Interviewer: How does a nanobody grip a surface where greasy strand residues and backbone groups lie among charged, histidine-bearing loops?

Designer: It has to cover the nonpolar parts while giving partners to the polar groups it takes out of water. That is the problem at this site on the peptidase S24/S26A/S26B/S26C domain-containing protein from Candidatus Curtissbacteria. Every structure and outcome here is computed, and none is measured.

Interviewer: The target sequence is: MRLLPFSRFIVHEHSMIPAYKPGDHVLTFNWSLPRVGDVVVFMQQGKSFIKRIEKVENGEVFISGDNKKESAKFSPIDQKDIIGKVIFRY

The starting nanobody is: EVQLVESGGGLVQAGGSLRLFCAASGFTVSDYSISWLRQAPGKRREWVALINTGGRTYYADSVKDRFTISRDNAKNTVSLQMNSLKPEDTAIYFCARYDPSSEDVGVDDDEYWGQGTQVTVSS

Here is the predicted structure of the unmutated complex.
């Protein structure tokens, strides 16, 4: 469980267009369990990412970007790498 | 020091065109994703366009096919060609630097943007 219940992030890139756009500020709640449909911020190799949960299975969290222009596939992530669930955009 | 300076704004008739420029100093524009955003009076800041480090471009639906973002590495500038302008495009336009390239989108507290350039589209 993260020490702080909330964190703030700024969206930098395109993967969640149109739901989240470059320059959007988001607030995460860091003490939630992952659920299908949640938008989460997670950490991989020292970098932060924003994606939508498509499936949760056997401790693996399957994610995707919302942007229809992208065809990239992502490996599932470990639940422990999730910083938090996006609860507010501002 | 990282600095972004927007220019090229002005008053234009509906249906007209303008080209905005974002001059960067303190960093190389091709190393970052650069976005244009705009803010009309009484409204939230709205994303307009993005050019990433690989040169791929993305646009808000409201400006798609009318606006073109491009990068001039020799001049260290990013530009926004705005065609078929509408009164709804009236706003202060800002360019913003976002953190290092990834094919994935990251979030970070570091953002840099300039003072903006006013675009006014009269009907």
């Amino acid at each position: 469980m993260r020490l702080l219940p909330f964190s703030r992030f700024i969206v930098h890139e395109h993967s969640m267009i149109p739901a989240y756009k470059p320059g959007d500020h988001v607030l995460t709640f860091n003490w939630s369990l992952p659920r299908v449909g949640d938008v989460v911020v997670f950490m991989q190799q020292g970098k932060s990412f924003i994606k939508r949960i498509e499936k949760v299975e056997n401790g693996e969290v399957f994610i995707s970007g919302d942007n229809k222009k992208e065809s990239a596939k992502f490996s599932p992530i470990d639940q422990k790498d999730i910083i938090g669930k996006v609860i507010f955009r501002y | 020091e990282v600095q972004l300076v927007e220019s090229g704004g002005g008053l234009v008739q509906a249906g007209g065109s303008l080209r905005l420029f974002c001059a960067a100093s303190g960093f190389t524009v091709s190393d970052y994703s650069i976005s244009w955003l705009r803010q009309a009076p009484g409204k939230r800041r709205e994303w307009v366009a993005l050019i990433n480090t690989g040169g791929r471009t993305y646009y808000a639906d409201s400006v798609k096919d009318r606006f073109t973002i491009s990068r001039d590495n020799a001049k260290n500038t990013v530009s926004l060609q705005m065609n078929s302008l509408k009164p709804e495009d009236t706003a202060i336009y800002f360019c913003a630097r976002y953190d290092p390239s990834s094919e994935d989108v990251g979030v970070d507290d570091d953002e840099y943007w300039g003072q903006g350039t006013q675009v006014t589209v009269s009907s």

How do they meet?

Designer: With each chain numbered sequentially, not by an antibody scheme, the binder's CDR3 loop lies against target residues including Phe9 to His12, Phe49 and Ile50. CDR1, CDR2 and the framework meet nearby loops. Each round makes a substitution in the baseline, the best binder so far, and is judged against it.

Interviewer: What does S102G do in CDR3?

Designer: It is superior by the score and becomes the baseline. Ser102 only grazes the target's Phe49, and glycine brushes Phe49 and Lys47. Such faint contacts explain little; glycine may let the loop bend more comfortably.

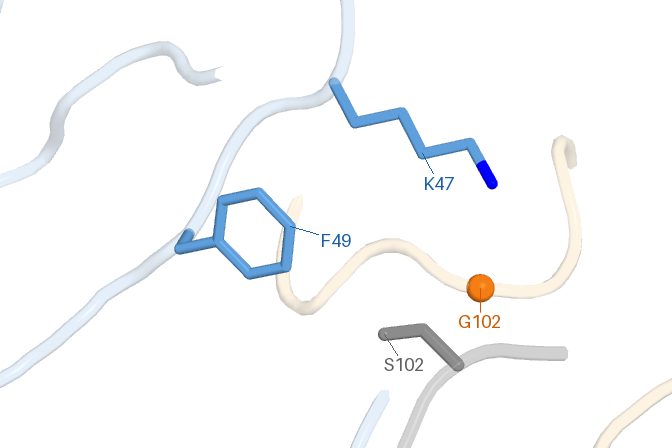
S102G is shown with target Lys47 and Phe49, the old side chain in gray, the new in orange and the target's residues in blue. Each close-up shows one of several predicted models, with close polar atoms joined by dashes; the text follows the consensus of the predictions, so the two can differ.

Interviewer: And D108P, further along that loop?

Designer: The two are about level by the score, so Asp108 stays. Proline keeps the aspartate's packing against target Ile10 and adds Arg8, while the binder's Leu50 loses touch with target Pro22. Gain and loss may cancel.

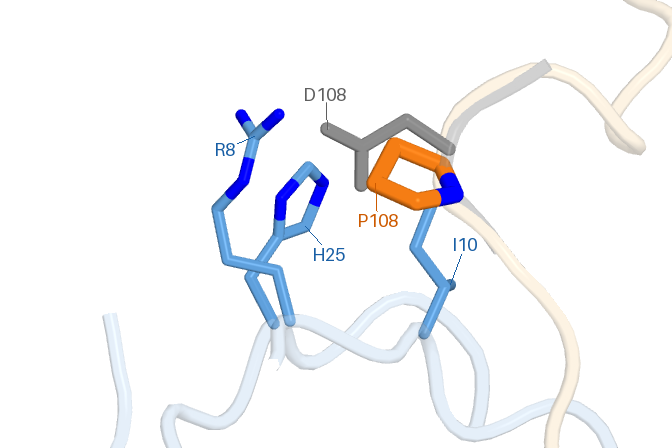
D108P is shown with target Arg8, Ile10 and His25.

Interviewer: How does E103P fare, also in CDR3?

Designer: By the score it is far inferior, and it is dropped. Glu103 rests against target Lys47 and hydrogen-bonds to the backbone of Ser48. With proline, the binder has no reliable placement, perhaps because the ring restricts the loop's backbone.

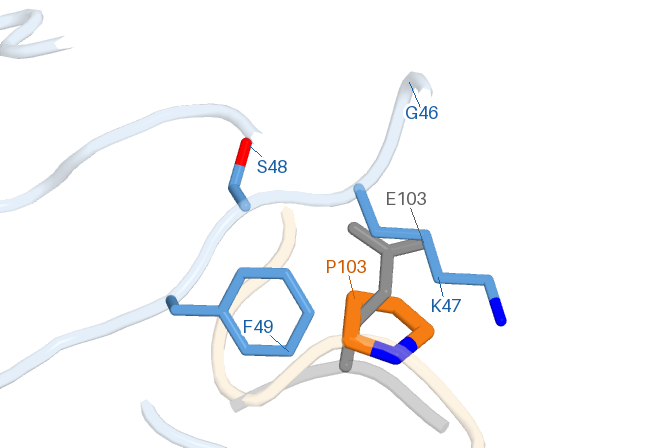
E103P appears beside target Lys47, Ser48 and Phe49.

Interviewer: What about E103A?

Designer: That is far superior by the score and is carried forward. Alanine gives up the bond to target Ser48 but still leans on Lys47, and the backbone of binder Ser101 gains a hydrogen bond to that lysine. A small residue without proline's constraints plausibly lets the loop settle closer.

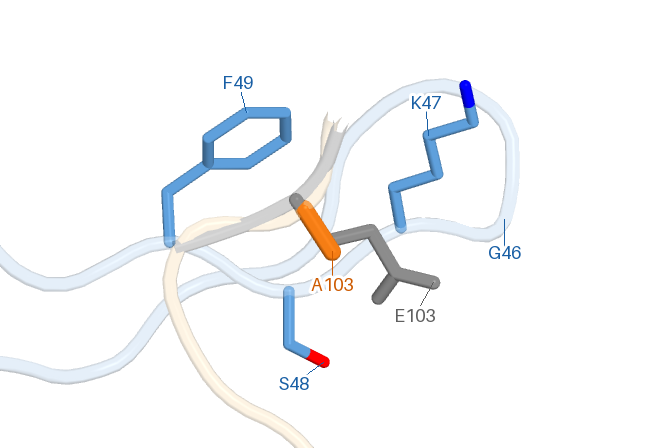
E103A appears beside target Lys47, Ser48 and Phe49.

Interviewer: What happens next door with D104V?

Designer: The variant is far inferior by the score, so Asp104 remains. In this baseline, its backbone pairs with those of target His12, Glu13 and Ser48. It also hydrogen-bonds to Ser15 and the Ile50 backbone, lies against Phe49 and Ile50, and forms a salt bridge with Lys51. Valine yields no trustworthy complex, presumably because its nonpolar side chain cannot satisfy the polar partners.

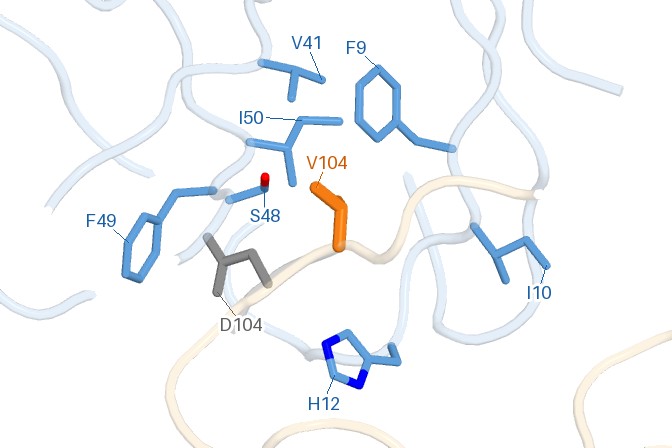
D104V is drawn with target residues including His12, Ser48, Phe49 and Ile50.

Interviewer: Over in CDR2, what comes of Y58N?

Designer: It is far inferior by the score, and tyrosine stays. Tyr58 both touches and hydrogen-bonds to target His14 and Glu70. Asparagine touches His14 and Ile17 and bonds to Asn67 instead. Elsewhere, binder Tyr98 gains contact with target Pro22 and Gly23, while binder Val105 loses target Val41. The new contacts apparently cannot replace an aromatic ring.

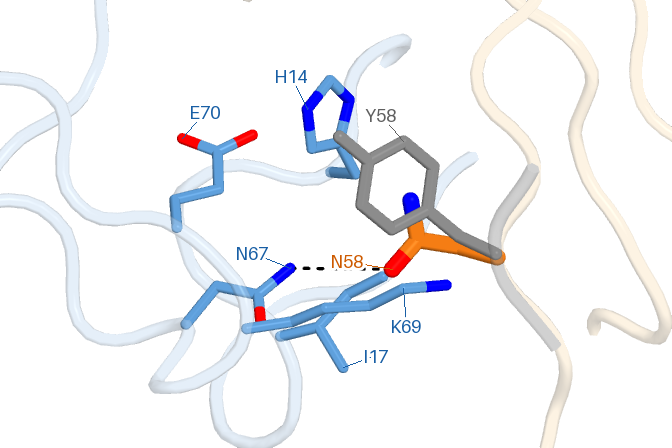
Y58N is shown among target His14, Ile17, Asn67 and Glu70.

Interviewer: Back in CDR3, how does D110S compare?

Designer: Serine is superior by the score and joins the baseline. Asp110 scarcely reaches target His12, whereas Ser110 hydrogen-bonds to it, so a compact hydroxyl may suit that ring better. Binder Val107 also gains packing against target Phe9, and binder Asp108 leaves target Ile10, so the new bond may not be the whole reason.

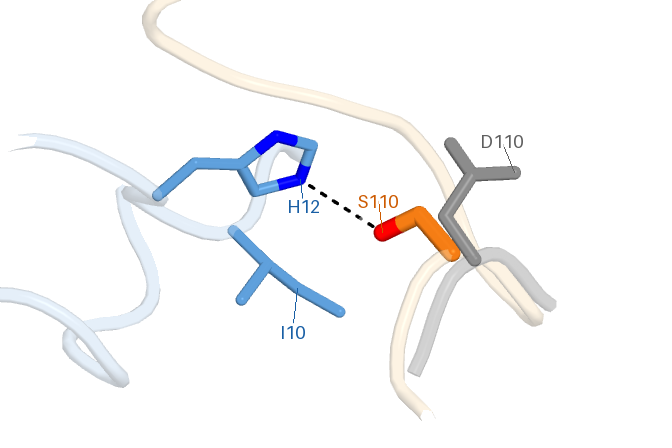
D110S is drawn with target Ile10 and His12.

Interviewer: What does the round with R56S in CDR2 show?

Designer: The score is essentially unchanged, and Arg56 is retained. Its salt bridge with target Glu70 disappears, and serine finds no lasting partner. The bridge seems to add little, as is common when water competes for the charges.

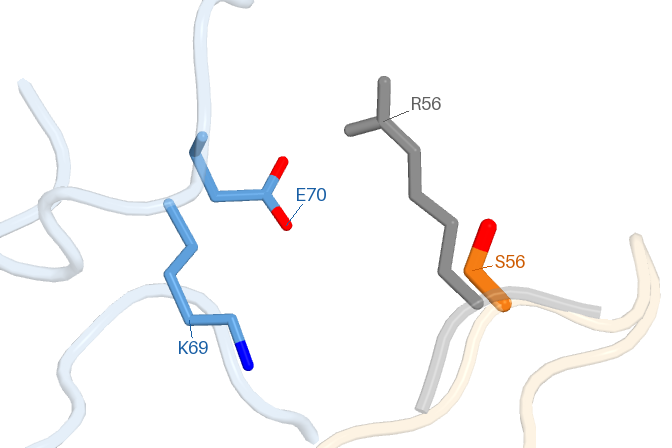
R56S is shown near target Lys69 and Glu70.

Interviewer: And D104S in CDR3?

Designer: It proves far inferior by the score and is set aside. The binder can no longer be placed with confidence. Serine is polar, but it is neutral and probably too short to stand in for aspartate between target Ser15, Ile50 and Lys51.

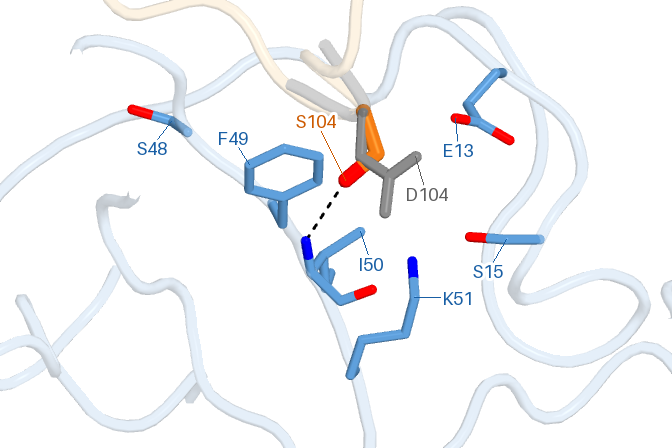
D104S is drawn with target residues including Ser15, Ile50 and Lys51.

Interviewer: Where does Y58F in CDR2 land?

Designer: About even by the score, which leaves Tyr58 in place. Phenylalanine keeps target His14 but loses tyrosine's contacts with Lys69 and Glu70, including the Glu70 hydrogen bond. Binder Ala103 also slips off target Lys47. Set beside the asparagine result, this suggests that the ring matters more than its hydroxyl.

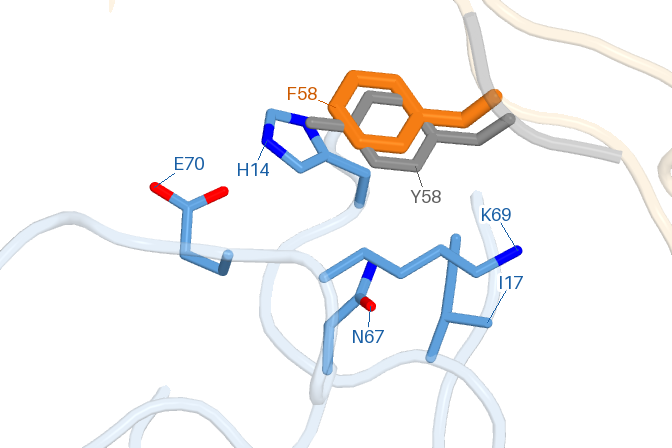
Y58F is shown among target His14, Lys69 and Glu70.

Interviewer: What is the effect of Y98S, early in CDR3?

Designer: By the score, serine is far inferior, so Tyr98 stays. Tyrosine spans target Ile10 and His12, while serine reaches only His12. Binder Tyr58 also loses its packing against target Glu70, and binder Val105 against target Val41. The large ring may both cover the surface and steady the binder's seating.

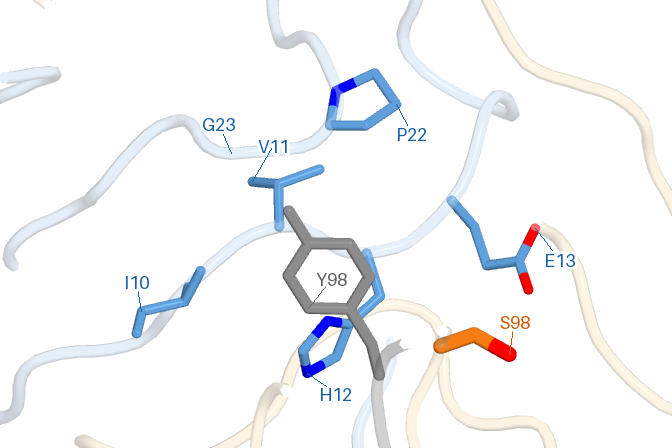
Y98S appears with target residues including Ile10, His12 and Gly23.

Interviewer: How about V107P in the same loop?

Designer: This one is superior by the score and enters the baseline. Val107 sits against target Phe9, yet proline only skims Arg8 and Ile10, so the contacts do not explain the gain. Proline might hold the loop in a suitable shape.

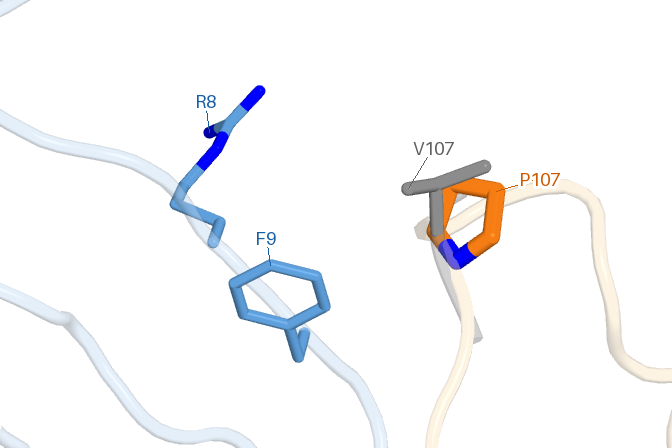
V107P is drawn beside target Arg8 and Phe9.

Interviewer: In CDR1, what does S33D do?

Designer: It leaves the design far inferior by the score and is not kept. Ser33 hydrogen-bonds to target Glu13, whereas aspartate puts a negative charge beside that glutamate. Binder Asp104 now crowds Glu13 too and loses its bond to target Ser15, while binder Ala103 loses target Lys47. Charge repulsion is the likely cause.

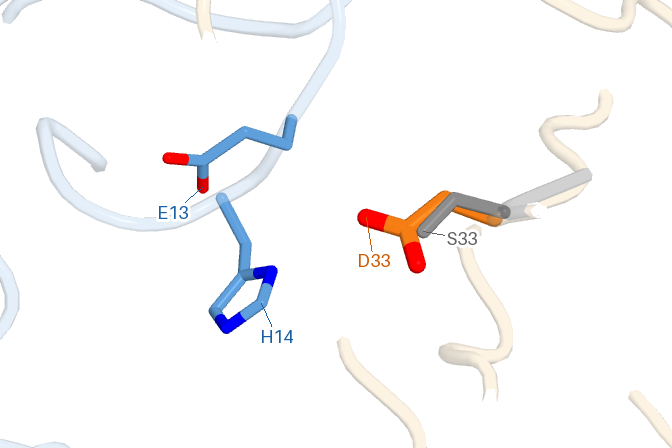
S33D is shown with target Glu13 and His14.

Interviewer: How does D104Q turn out in CDR3?

Designer: Far inferior by the score, so the baseline holds. Glutamine preserves aspartate's hydrogen bonds and adds contact with target Glu13, but the Lys51 salt bridge becomes a hydrogen bond and the packing against Ile50 goes. Binder Tyr58 and Ala103 also lose target Lys69 and Lys47, respectively. Hydrogen bonding seems insufficient without aspartate's charge and compact size.

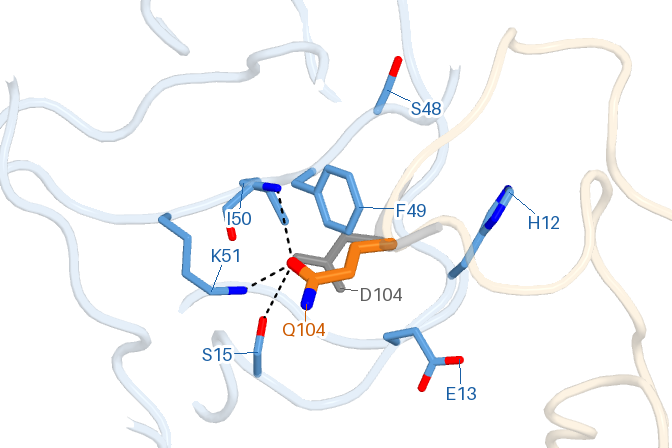
D104Q appears among target Glu13, Ser15, Ile50 and Lys51.

Interviewer: And G106R, nearby in the loop?

Designer: Arginine is far inferior by the score, and Gly106 remains. The glycine backbone pairs with that of target Ile10 and hydrogen-bonds to His12. Arginine gives no dependable arrangement of the complex, and so close an approach probably leaves no room for a bulky side chain.

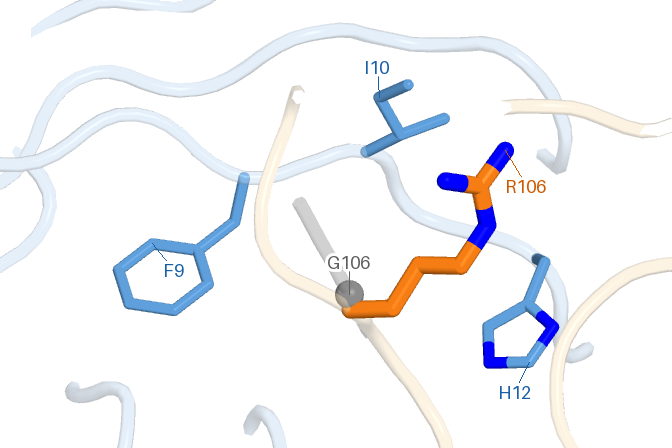
G106R is drawn with target Phe9, Ile10 and His12.

Interviewer: What follows from P100N, also in CDR3?

Designer: The result is far inferior by the score and is discarded. Pro100 rests against target Lys47, while asparagine merely brushes His12. Binder Asp108 gains contact with target Arg8, which evidently does not compensate. Proline may supply both packing and useful stiffness.

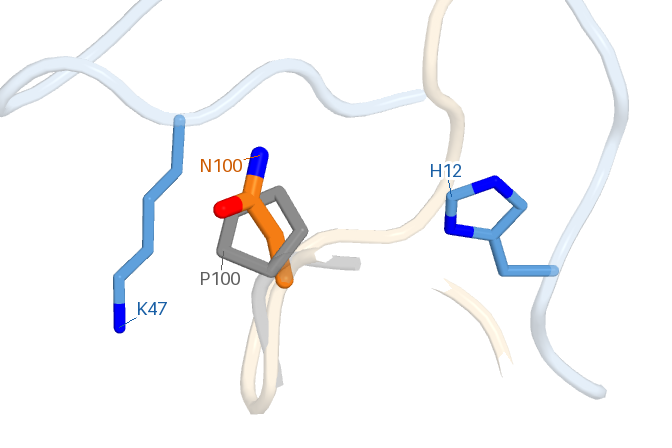
P100N is shown with target His12 and Lys47.

Interviewer: What about D104L?

Designer: Leucine is far inferior by the score, so aspartate stays. No convincing placement emerges. Leucine branches much as aspartate does, but its side chain cannot bond to target Ser15 or pair with Lys51, which suggests that shape alone is not enough.

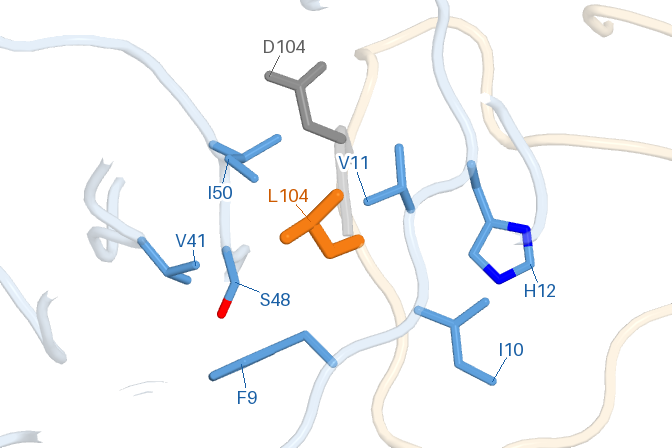
D104L is drawn with target residues including His12, Val41, Ser48 and Ile50.

Interviewer: And A103P, just before it?

Designer: By the score it is far inferior, and Ala103 is kept. Alanine lies against target Lys47, whereas proline again leaves the complex uncertain. Proline lacks a backbone NH and restricts backbone angles, and either could disturb the adjoining binder Asp104.

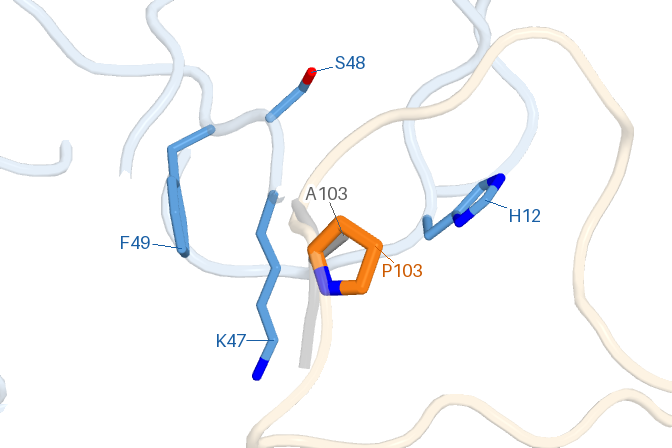
A103P appears with target His12, Lys47, Ser48 and Phe49.

Interviewer: Which design is best overall?

Designer: The one carrying S102G+E103A+V107P+D110S, all in CDR3. It is far superior to the start by the score, and its interface is predicted with confidence.

Its sequence is: EVQLVESGGGLVQAGGSLRLFCAASGFTVSDYSISWLRQAPGKRREWVALINTGGRTYYADSVKDRFTISRDNAKNTVSLQMNSLKPEDTAIYFCARYDPSGADVGPDDSEYWGQGTQVTVSS

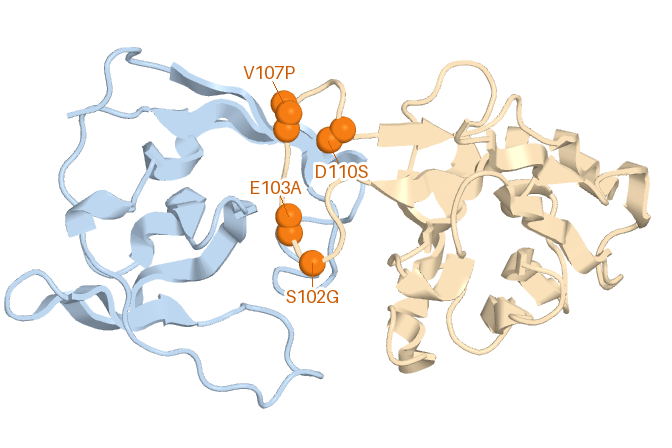
The whole final complex is shown with the target in pale blue, the binder in pale orange and the side chains that differ from the start as orange spheres.

Interviewer: So what does this target want from a binder?

Designer: The predictions favor a CDR3 that pairs its backbone with the target's. At its center, binder Asp104 offers a short, negative side chain to target Ser15 and Lys51. Binder Val105, never itself varied, nestles among target Phe9, Ile10, Val11, Val41 and Ile50, and binder Gly106 lies close along target Ile10. Around that core, they favor small binder residues at 102 and 103, proline at 100 and 107, and serine at 110 facing target His12.

They also favor aromatic rings at binder positions 58 and 98, and a neutral hydrogen-bond donor at 33 facing target Glu13. Binder positions 56 and 108 look more tolerant, though each has only a single substitution as evidence. The things to avoid, by these predictions, are negative charge at 33, proline at 103, bulk at 106, small polar replacements for the rings at 58, 98 and 100, and loss of the carboxylate at 104.